User: The target is a phage tail assembly chaperone from Kaistia, and the binder is an antibody Fv.

Target sequence: MATREDPDEATRFVWDAFWCLTTDRPVGFATGPIPWTAIDRFAIRHRLDDADSFERFHALIRAMDSTYLDHLEREREKARKDQPHNGNA

Starting Fv: VH: EVQLVESGGGLVQPGGSLRLSCAASGFTDSYIGMHWVRQAPGKGLEWVAATYSLFGFTTYADSVKGRFTISADTSKNTAYLQMNSLRAEDTAVYYCARGESIRVRSVAYWGQGTLVTVSS VL: DIQMTQSPSSLSASVGDRVTITCRASQSIVHRLAWYQQKPGKAPKLLIYSVTNLQSGVPSRFSGSRSGTDFTLTISSLQPEDFATYYCQQLYSLSTFGQGTKVEIK

Here is the predicted structure of the unmutated complex.
Amino acid sequence: MATREDPDEATRFVWDAFWCLTTDRPVGFATGPIPWTAIDRFAIRHRLDDADSFERFHALIRAMDSTYLDHLEREREKARKDQPHNGNA
Amino acid sequence: EVQLVESGGGLVQPGGSLRLSCAASGFTDSYIGMHWVRQAPGKGLEWVAATYSLFGFTTYADSVKGRFTISADTSKNTAYLQMNSLRAEDTAVYYCARGESIRVRSVAYWGQGTLVTVSS
Amino acid sequence: DIQMTQSPSSLSASVGDRVTITCRASQSIVHRLAWYQQKPGKAPKLLIYSVTNLQSGVPSRFSGSRSGTDFTLTISSLQPEDFATYYCQQLYSLSTFGQGTKVEIK
């Protein structure tokens, strides 16, 4: 049976959650992934109490996080190629 | 130099349609979110819609949901706002705007605006 | 929807005055707030993002702060070029602007 929830509202919730969570990343030489513990804490606060709801939420956040991190890596690689001795073609 | 230029505004009757364009130039990253913000004459700013092409995500203000569609063509560095079933209260200057980087959601770059007038 | 209630609607002040403008959010928006300046006939200009971060090129007399759901834009020493309308914007869920505060120089 198809879900009865408004799909736009559910998608918006995950989108907004991602941007709340993006500030909890590890500090280091490169940007790290959003920690599992941050995702878990956010889910608990928003009443995603059962394993199925949490697993769906976590998977969606992880997918967005992968897209975000892949984009940052492409930007880092682009900056590396633009260094002075990269051989002006 | 970076630039955003809106076009497609004009006079249209209630129930009509218009398509606005926002052409971006000088930006090195086409995946930053694009926004439409409108301002009715003598009134404040109202956020309308945003598209984040990197994520395949679009979102709309409730006042326009179902009537407006935001889209982007990243190969042309252009965002669009298709406006259908226009009402008098949609009369405004429409700005396109975008952020500075993927890391922030606030909008730092704005176009000059294009006027849409919905009147009999 | 998250409402942003901005106060005052307008104010008049002298050059050199300390000016404060307040936005109140109808619910927690964490640090997802920006401030904009708009002059007549012009597009808005971003002043401050994430409550306290000055946008590049914005004078240091502008600052932002938060106390719970109350957000404040402060101009420490008002200058003649600060005549404008100021808007806050929440970026927590969808987006909503405050109604604006018009600042007039006496």

What is the site like?

Reply: It is mostly helical, with Trp15, Trp19, Met64, Tyr68 and Leu72 offering nonpolar surface alongside charged Arg12, Asp16 and Glu75. All structures and binding effects here come from computation, not experiment. HC and LC mark the binder's heavy and light chains, each numbered sequentially; unprefixed residues are the target's.

User: What does HC Arg103→Asn + LC Tyr92→Leu do?

Reply: HC Arg103 rests against Leu72, and LC Tyr92 against Cys20. Predicted binding is about unchanged, so the starting Fv remains the working design. The asparagine packs against and hydrogen-bonds to Tyr68, perhaps offsetting lost contacts, while the leucine only grazes Asp16 and Cys20.

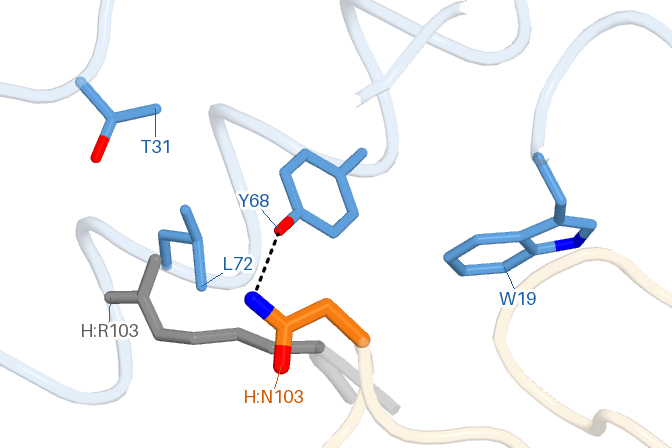
HC Arg103→Asn near Trp19, Tyr68 and Leu72, with the old side chain gray, the new orange and target residues blue. These views use one predicted model apiece and draw its polar contacts as dashes; the description keeps to bonds found in a majority of the models.

User: And HC Phe57→Ser + LC Ser93→His?

Reply: HC Phe57 lies against Thr11 and Trp15, and LC Ser93 hydrogen-bonds to Asp16. This mutant is predicted to impair binding greatly. No reliable pose emerges, so lost aromatic packing and a disrupted hydrogen bond are only possible causes.

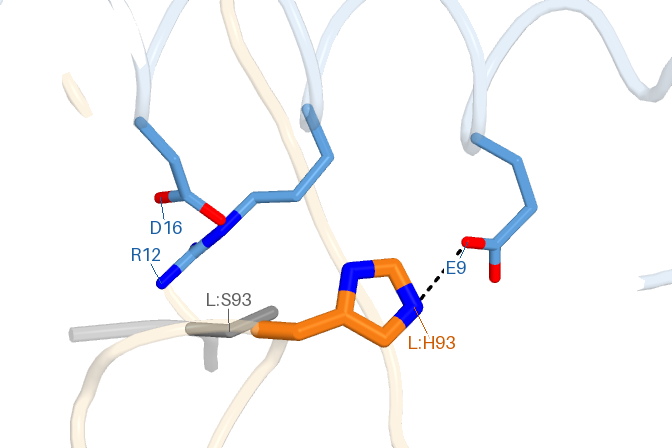
LC Ser93→His beside Glu9, Arg12 and Asp16.

User: What about HC Tyr52→Leu + HC Phe57→Tyr?

Reply: Both original rings touch Trp15, and HC Phe57 also meets Thr11. The pair is computed to be strongly unfavorable, and its placement is uncertain. Leucine may be a poor substitute for a flat ring against tryptophan.

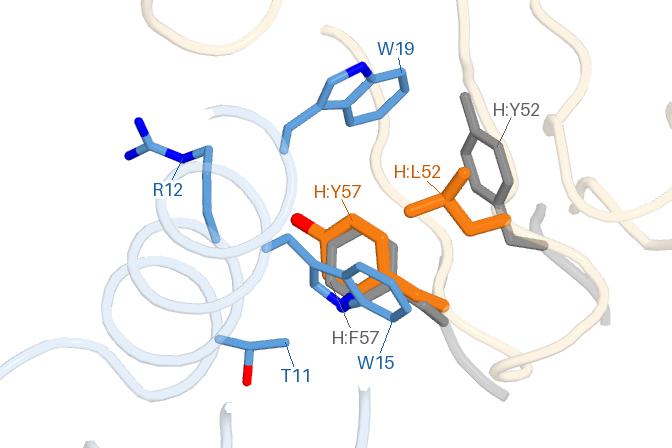
HC Tyr52→Leu + HC Phe57→Tyr with Thr11, Arg12, Trp15 and Trp19.

User: And HC Tyr52→Leu + HC Arg103→Tyr?

Reply: The old residues contact Trp15 and Leu72, respectively. This too is predicted to impair binding severely, leaving no trustworthy pose. Suspicion falls on the substitution shared with the previous mutant, though it is not isolated.

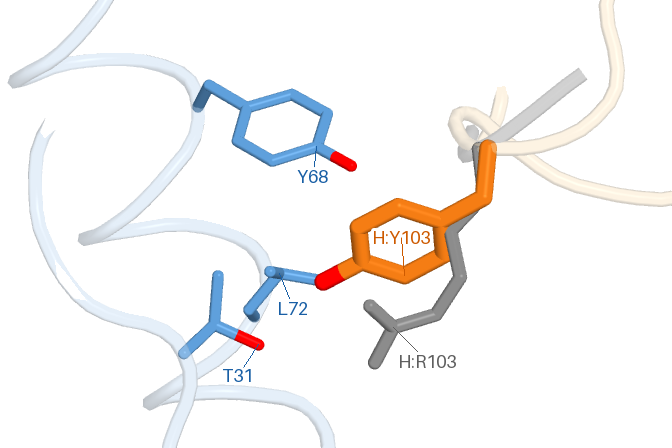
HC Arg103→Tyr, overlaid on the working design's pose, near Thr31, Tyr68 and Leu72.

User: How does HC Tyr52→Ser + LC Arg32→Ser fare?

Reply: HC Tyr52 sits against Trp15, while LC Arg32 hydrogen-bonds to the Trp19 backbone. The change is computed to be very unfavorable. The complex cannot be modelled with confidence, but serines are plausibly too short for either contact.

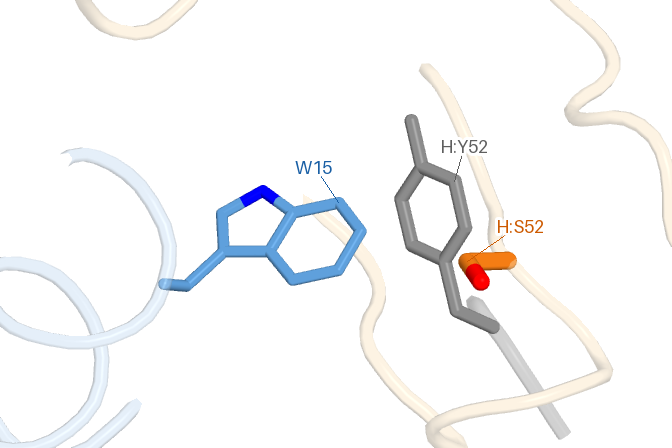
HC Tyr52→Ser beside Trp15.

User: What of HC Tyr31→Leu + HC Tyr52→Ile?

Reply: These tyrosines lean on His71 and Trp15, respectively. Replacing both is predicted to impair binding sharply. There is no dependable pose to inspect, but hydrophobicity alone seems insufficient at one or both positions.

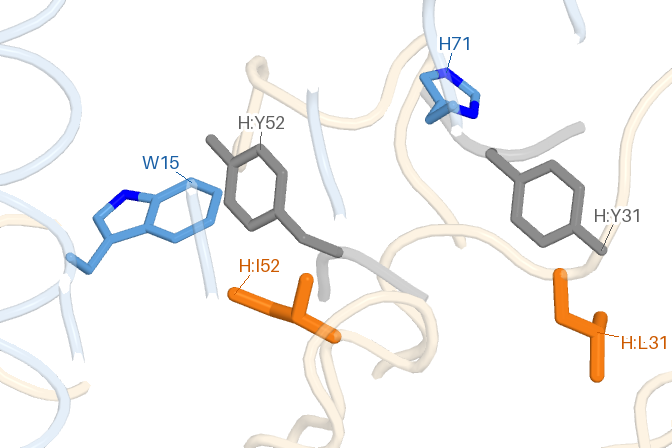
HC Tyr31→Leu + HC Tyr52→Ile with His71 and Trp15.

User: And HC Tyr52→Ala + LC Arg32→Tyr?

Reply: The original tyrosine meets Trp15, and the arginine the Trp19 backbone. The mutant is computed to be highly unfavorable, with its geometry unresolved. Losing the ring beside Trp15 may be responsible. The starting Fv is still the working design.

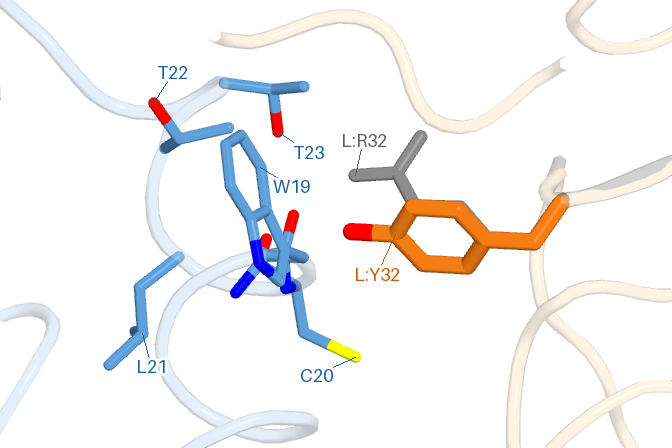
LC Arg32→Tyr, overlaid on the working design's pose, near Trp19, Cys20 and Thr23.

User: What about LC Val30→Asn + LC Arg32→Phe?

Reply: LC Val30 has no lasting target contact, and LC Arg32 bonds to the Trp19 backbone. The pair is predicted to improve binding and enters the working design. The phenylalanine packs against Trp19 and Cys20, the asparagine brushes Cys20, and HC Arg105 gains a salt bridge to Asp16. A ring probably suits this nonpolar patch better than a charge, although neither substitution can take sole credit.

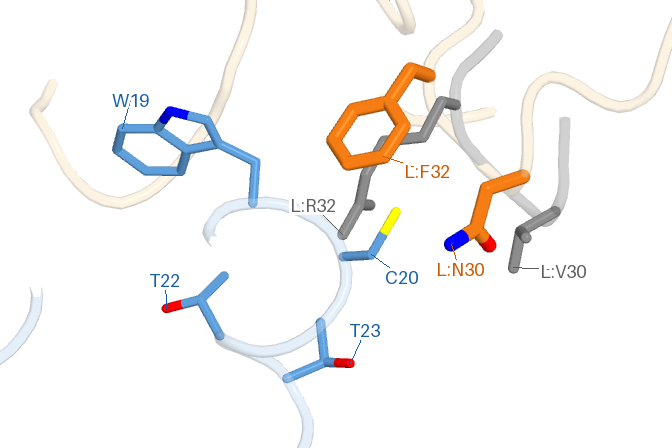
LC Val30→Asn + LC Arg32→Phe with Trp19, Cys20, Thr22 and Thr23.

User: From there, what does HC Tyr52→Ala + HC Phe57→Tyr do?

Reply: HC Tyr52 touches Trp15, and HC Phe57 now spans Thr11, Arg12 and Trp15. The combination is computed to be unfavorable and is dropped. Both replacements keep those partners, but the HC Arg105 salt bridge disappears. Alanine presumably covers less of Trp15.

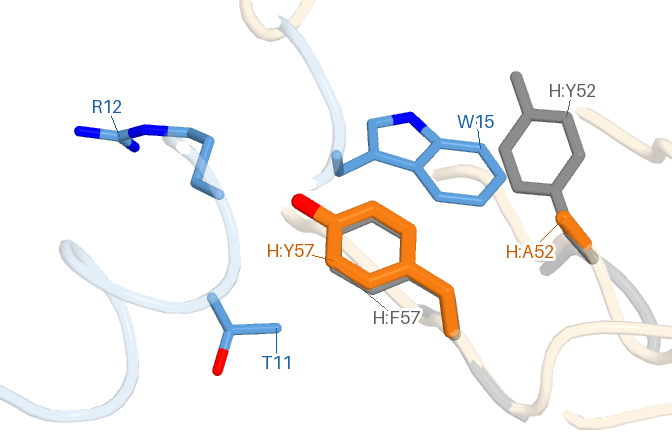
HC Tyr52→Ala + HC Phe57→Tyr near Thr11, Arg12 and Trp15.

User: And HC Phe57→Met + HC Ile102→Tyr?

Reply: HC Phe57 covers Thr11, Arg12 and Trp15, while HC Ile102 nestles among Tyr68, His71 and Leu72. These substitutions are predicted to impair binding. Methionine loses Arg12, and tyrosine keeps only Tyr68. Other contacts shift, with HC Phe55 trading Trp19 for Phe18 and HC Arg103 leaving Leu72, so the bulkier tyrosine may disturb the fit.

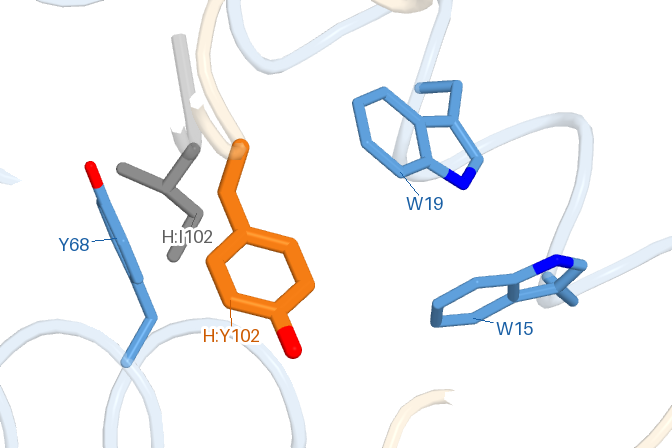
HC Ile102→Tyr near Trp15, Trp19 and Tyr68, with the old binder overlaid on the new pose.

User: How about HC Ser30→Gly + HC Leu54→Met?

Reply: HC Ser30 hydrogen-bonds to Glu75 through backbone and side chain, and HC Leu54 contacts Thr67 and His71. The result is computed to be unfavorable. Glycine makes no stable contact and methionine retains only His71; either loss could account for it.

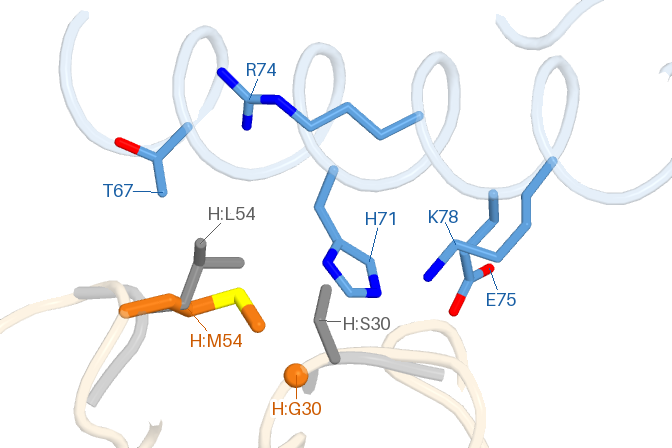
HC Ser30→Gly + HC Leu54→Met near Thr67, His71 and Glu75.

User: And LC His31→Asn + LC Tyr92→Leu?

Reply: LC His31 skims Trp19 and Thr23, and LC Tyr92 rests on Cys20. This mutant is computed to be favorable and becomes the working design. The asparagine has no persistent contact, while the leucine lies against Asp16. LC Asn30 settles onto Cys20 and LC Ser93 onto Arg12 and Trp15, so closer light-chain packing may outweigh the HC Arg105 salt bridge, which is lost. The same leucine appeared in an earlier neutral pair, so any benefit from it may depend on context.

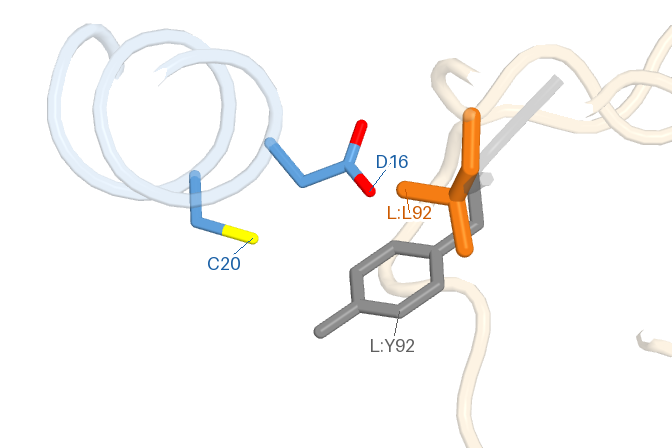
LC Tyr92→Leu beside Asp16 and Cys20.

User: What does HC Phe57→Tyr + HC Arg103→Glu do?

Reply: The phenylalanine contacts Thr11, Arg12 and Trp15, and the arginine Leu72. Computed binding stays about level, and the working design stands. Tyrosine keeps Thr11 and Trp15, and glutamate still reaches Leu72, suggesting that charge matters little there.

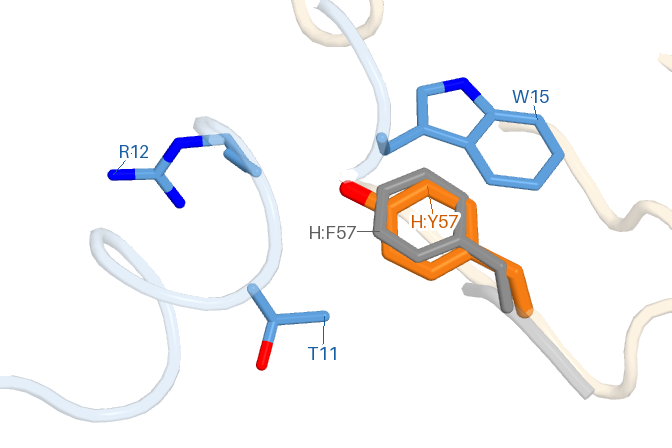
HC Phe57→Tyr with Thr11, Arg12 and Trp15.

User: And HC Phe57→Tyr + LC Ile29→Val?

Reply: HC Phe57 has those same partners, and LC Ile29 has no consistent target contact. The pair is predicted to be roughly neutral and is not kept. Tyrosine again holds Thr11 and Trp15, HC Arg103 gains a hydrogen bond to Thr31, and LC Ser93 leaves Trp15. The added hydroxyl seems tolerated, which points to HC Tyr52 in the earlier mutants that changed both rings.

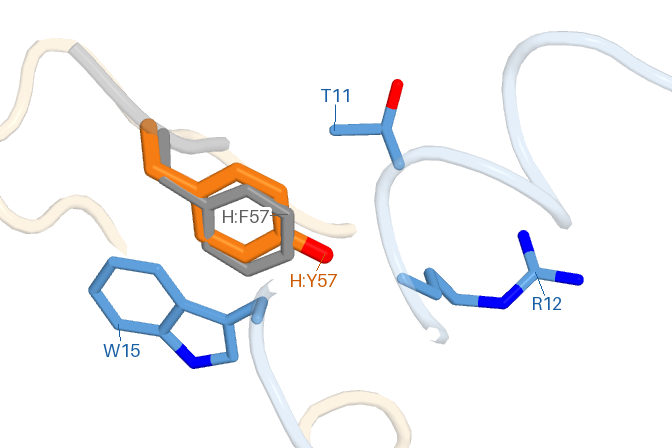
HC Phe57→Tyr beside Thr11, Arg12 and Trp15.

User: What about HC Tyr52→Ile + HC Arg103→Glu?

Reply: The original residues meet Trp15 and Leu72, respectively. Together the substitutions are predicted to impair binding greatly. Isoleucine still touches Trp15 and glutamate contacts Tyr68 and Leu72, but HC Phe55 loses Trp19, HC Phe57 loses Arg12, and LC Asn30 loses Cys20. Since the glutamate was tolerated in another pair, the likelier cause is the missing ring, which may position its neighbors.

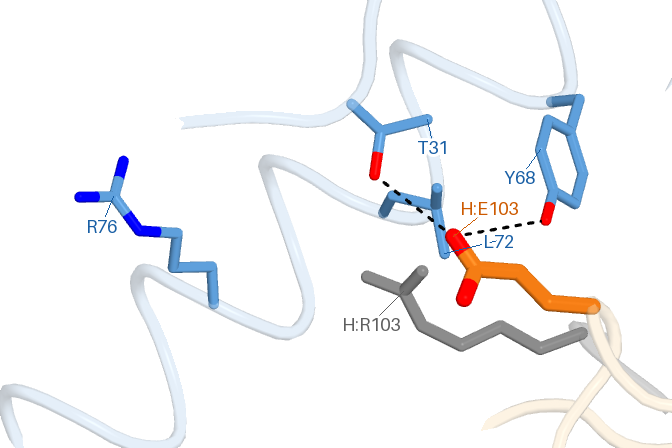
HC Arg103→Glu near Thr31, Tyr68, Leu72 and Arg76.

User: Which design comes out best overall?

Reply: It is the one carrying LC Val30→Asn + LC His31→Asn + LC Arg32→Phe + LC Tyr92→Leu. Together these are predicted to improve binding over the start, with a confidently modelled interface.

Final Fv: VH: EVQLVESGGGLVQPGGSLRLSCAASGFTDSYIGMHWVRQAPGKGLEWVAATYSLFGFTTYADSVKGRFTISADTSKNTAYLQMNSLRAEDTAVYYCARGESIRVRSVAYWGQGTLVTVSS VL: DIQMTQSPSSLSASVGDRVTITCRASQSINNFLAWYQQKPGKAPKLLIYSVTNLQSGVPSRFSGSRSGTDFTLTISSLQPEDFATYYCQQLLSLSTFGQGTKVEIK

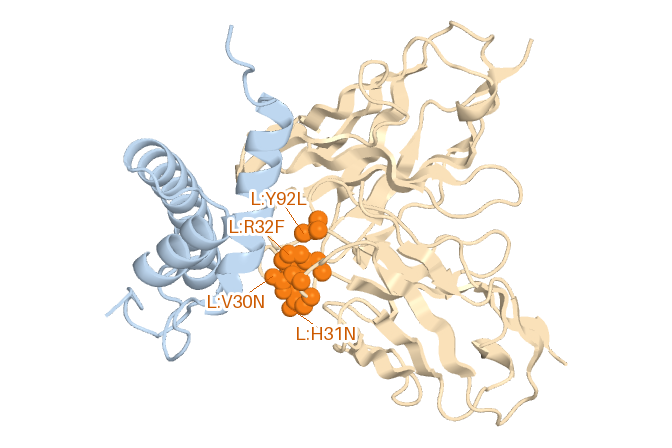
The final complex, with the target pale blue, the binder pale orange and the substituted side chains as orange spheres.

User: What does this target want from a binder?

Reply: The predictions favor aromatic rings around its exposed tryptophans: HC Tyr52, HC Phe55 and HC Phe57 on Trp15, and LC Phe32 on Trp19 and Cys20, accompanied by LC Asn30, LC Asn31 and LC Leu92. They also favor keeping aliphatic HC Leu54 and HC Ile102 around His71, and small hydrogen-bonding residues, HC Ser30 and LC Ser93, facing Glu75 and Asp16. HC position 57 appears to accept tyrosine, and HC position 103 asparagine or glutamate.

They argue most consistently against small or aliphatic replacements for HC Tyr52, and more tentatively against removing the ring at HC position 57 or enlarging HC Ile102. Because every mutant pairs two substitutions, each single-position preference remains an inference.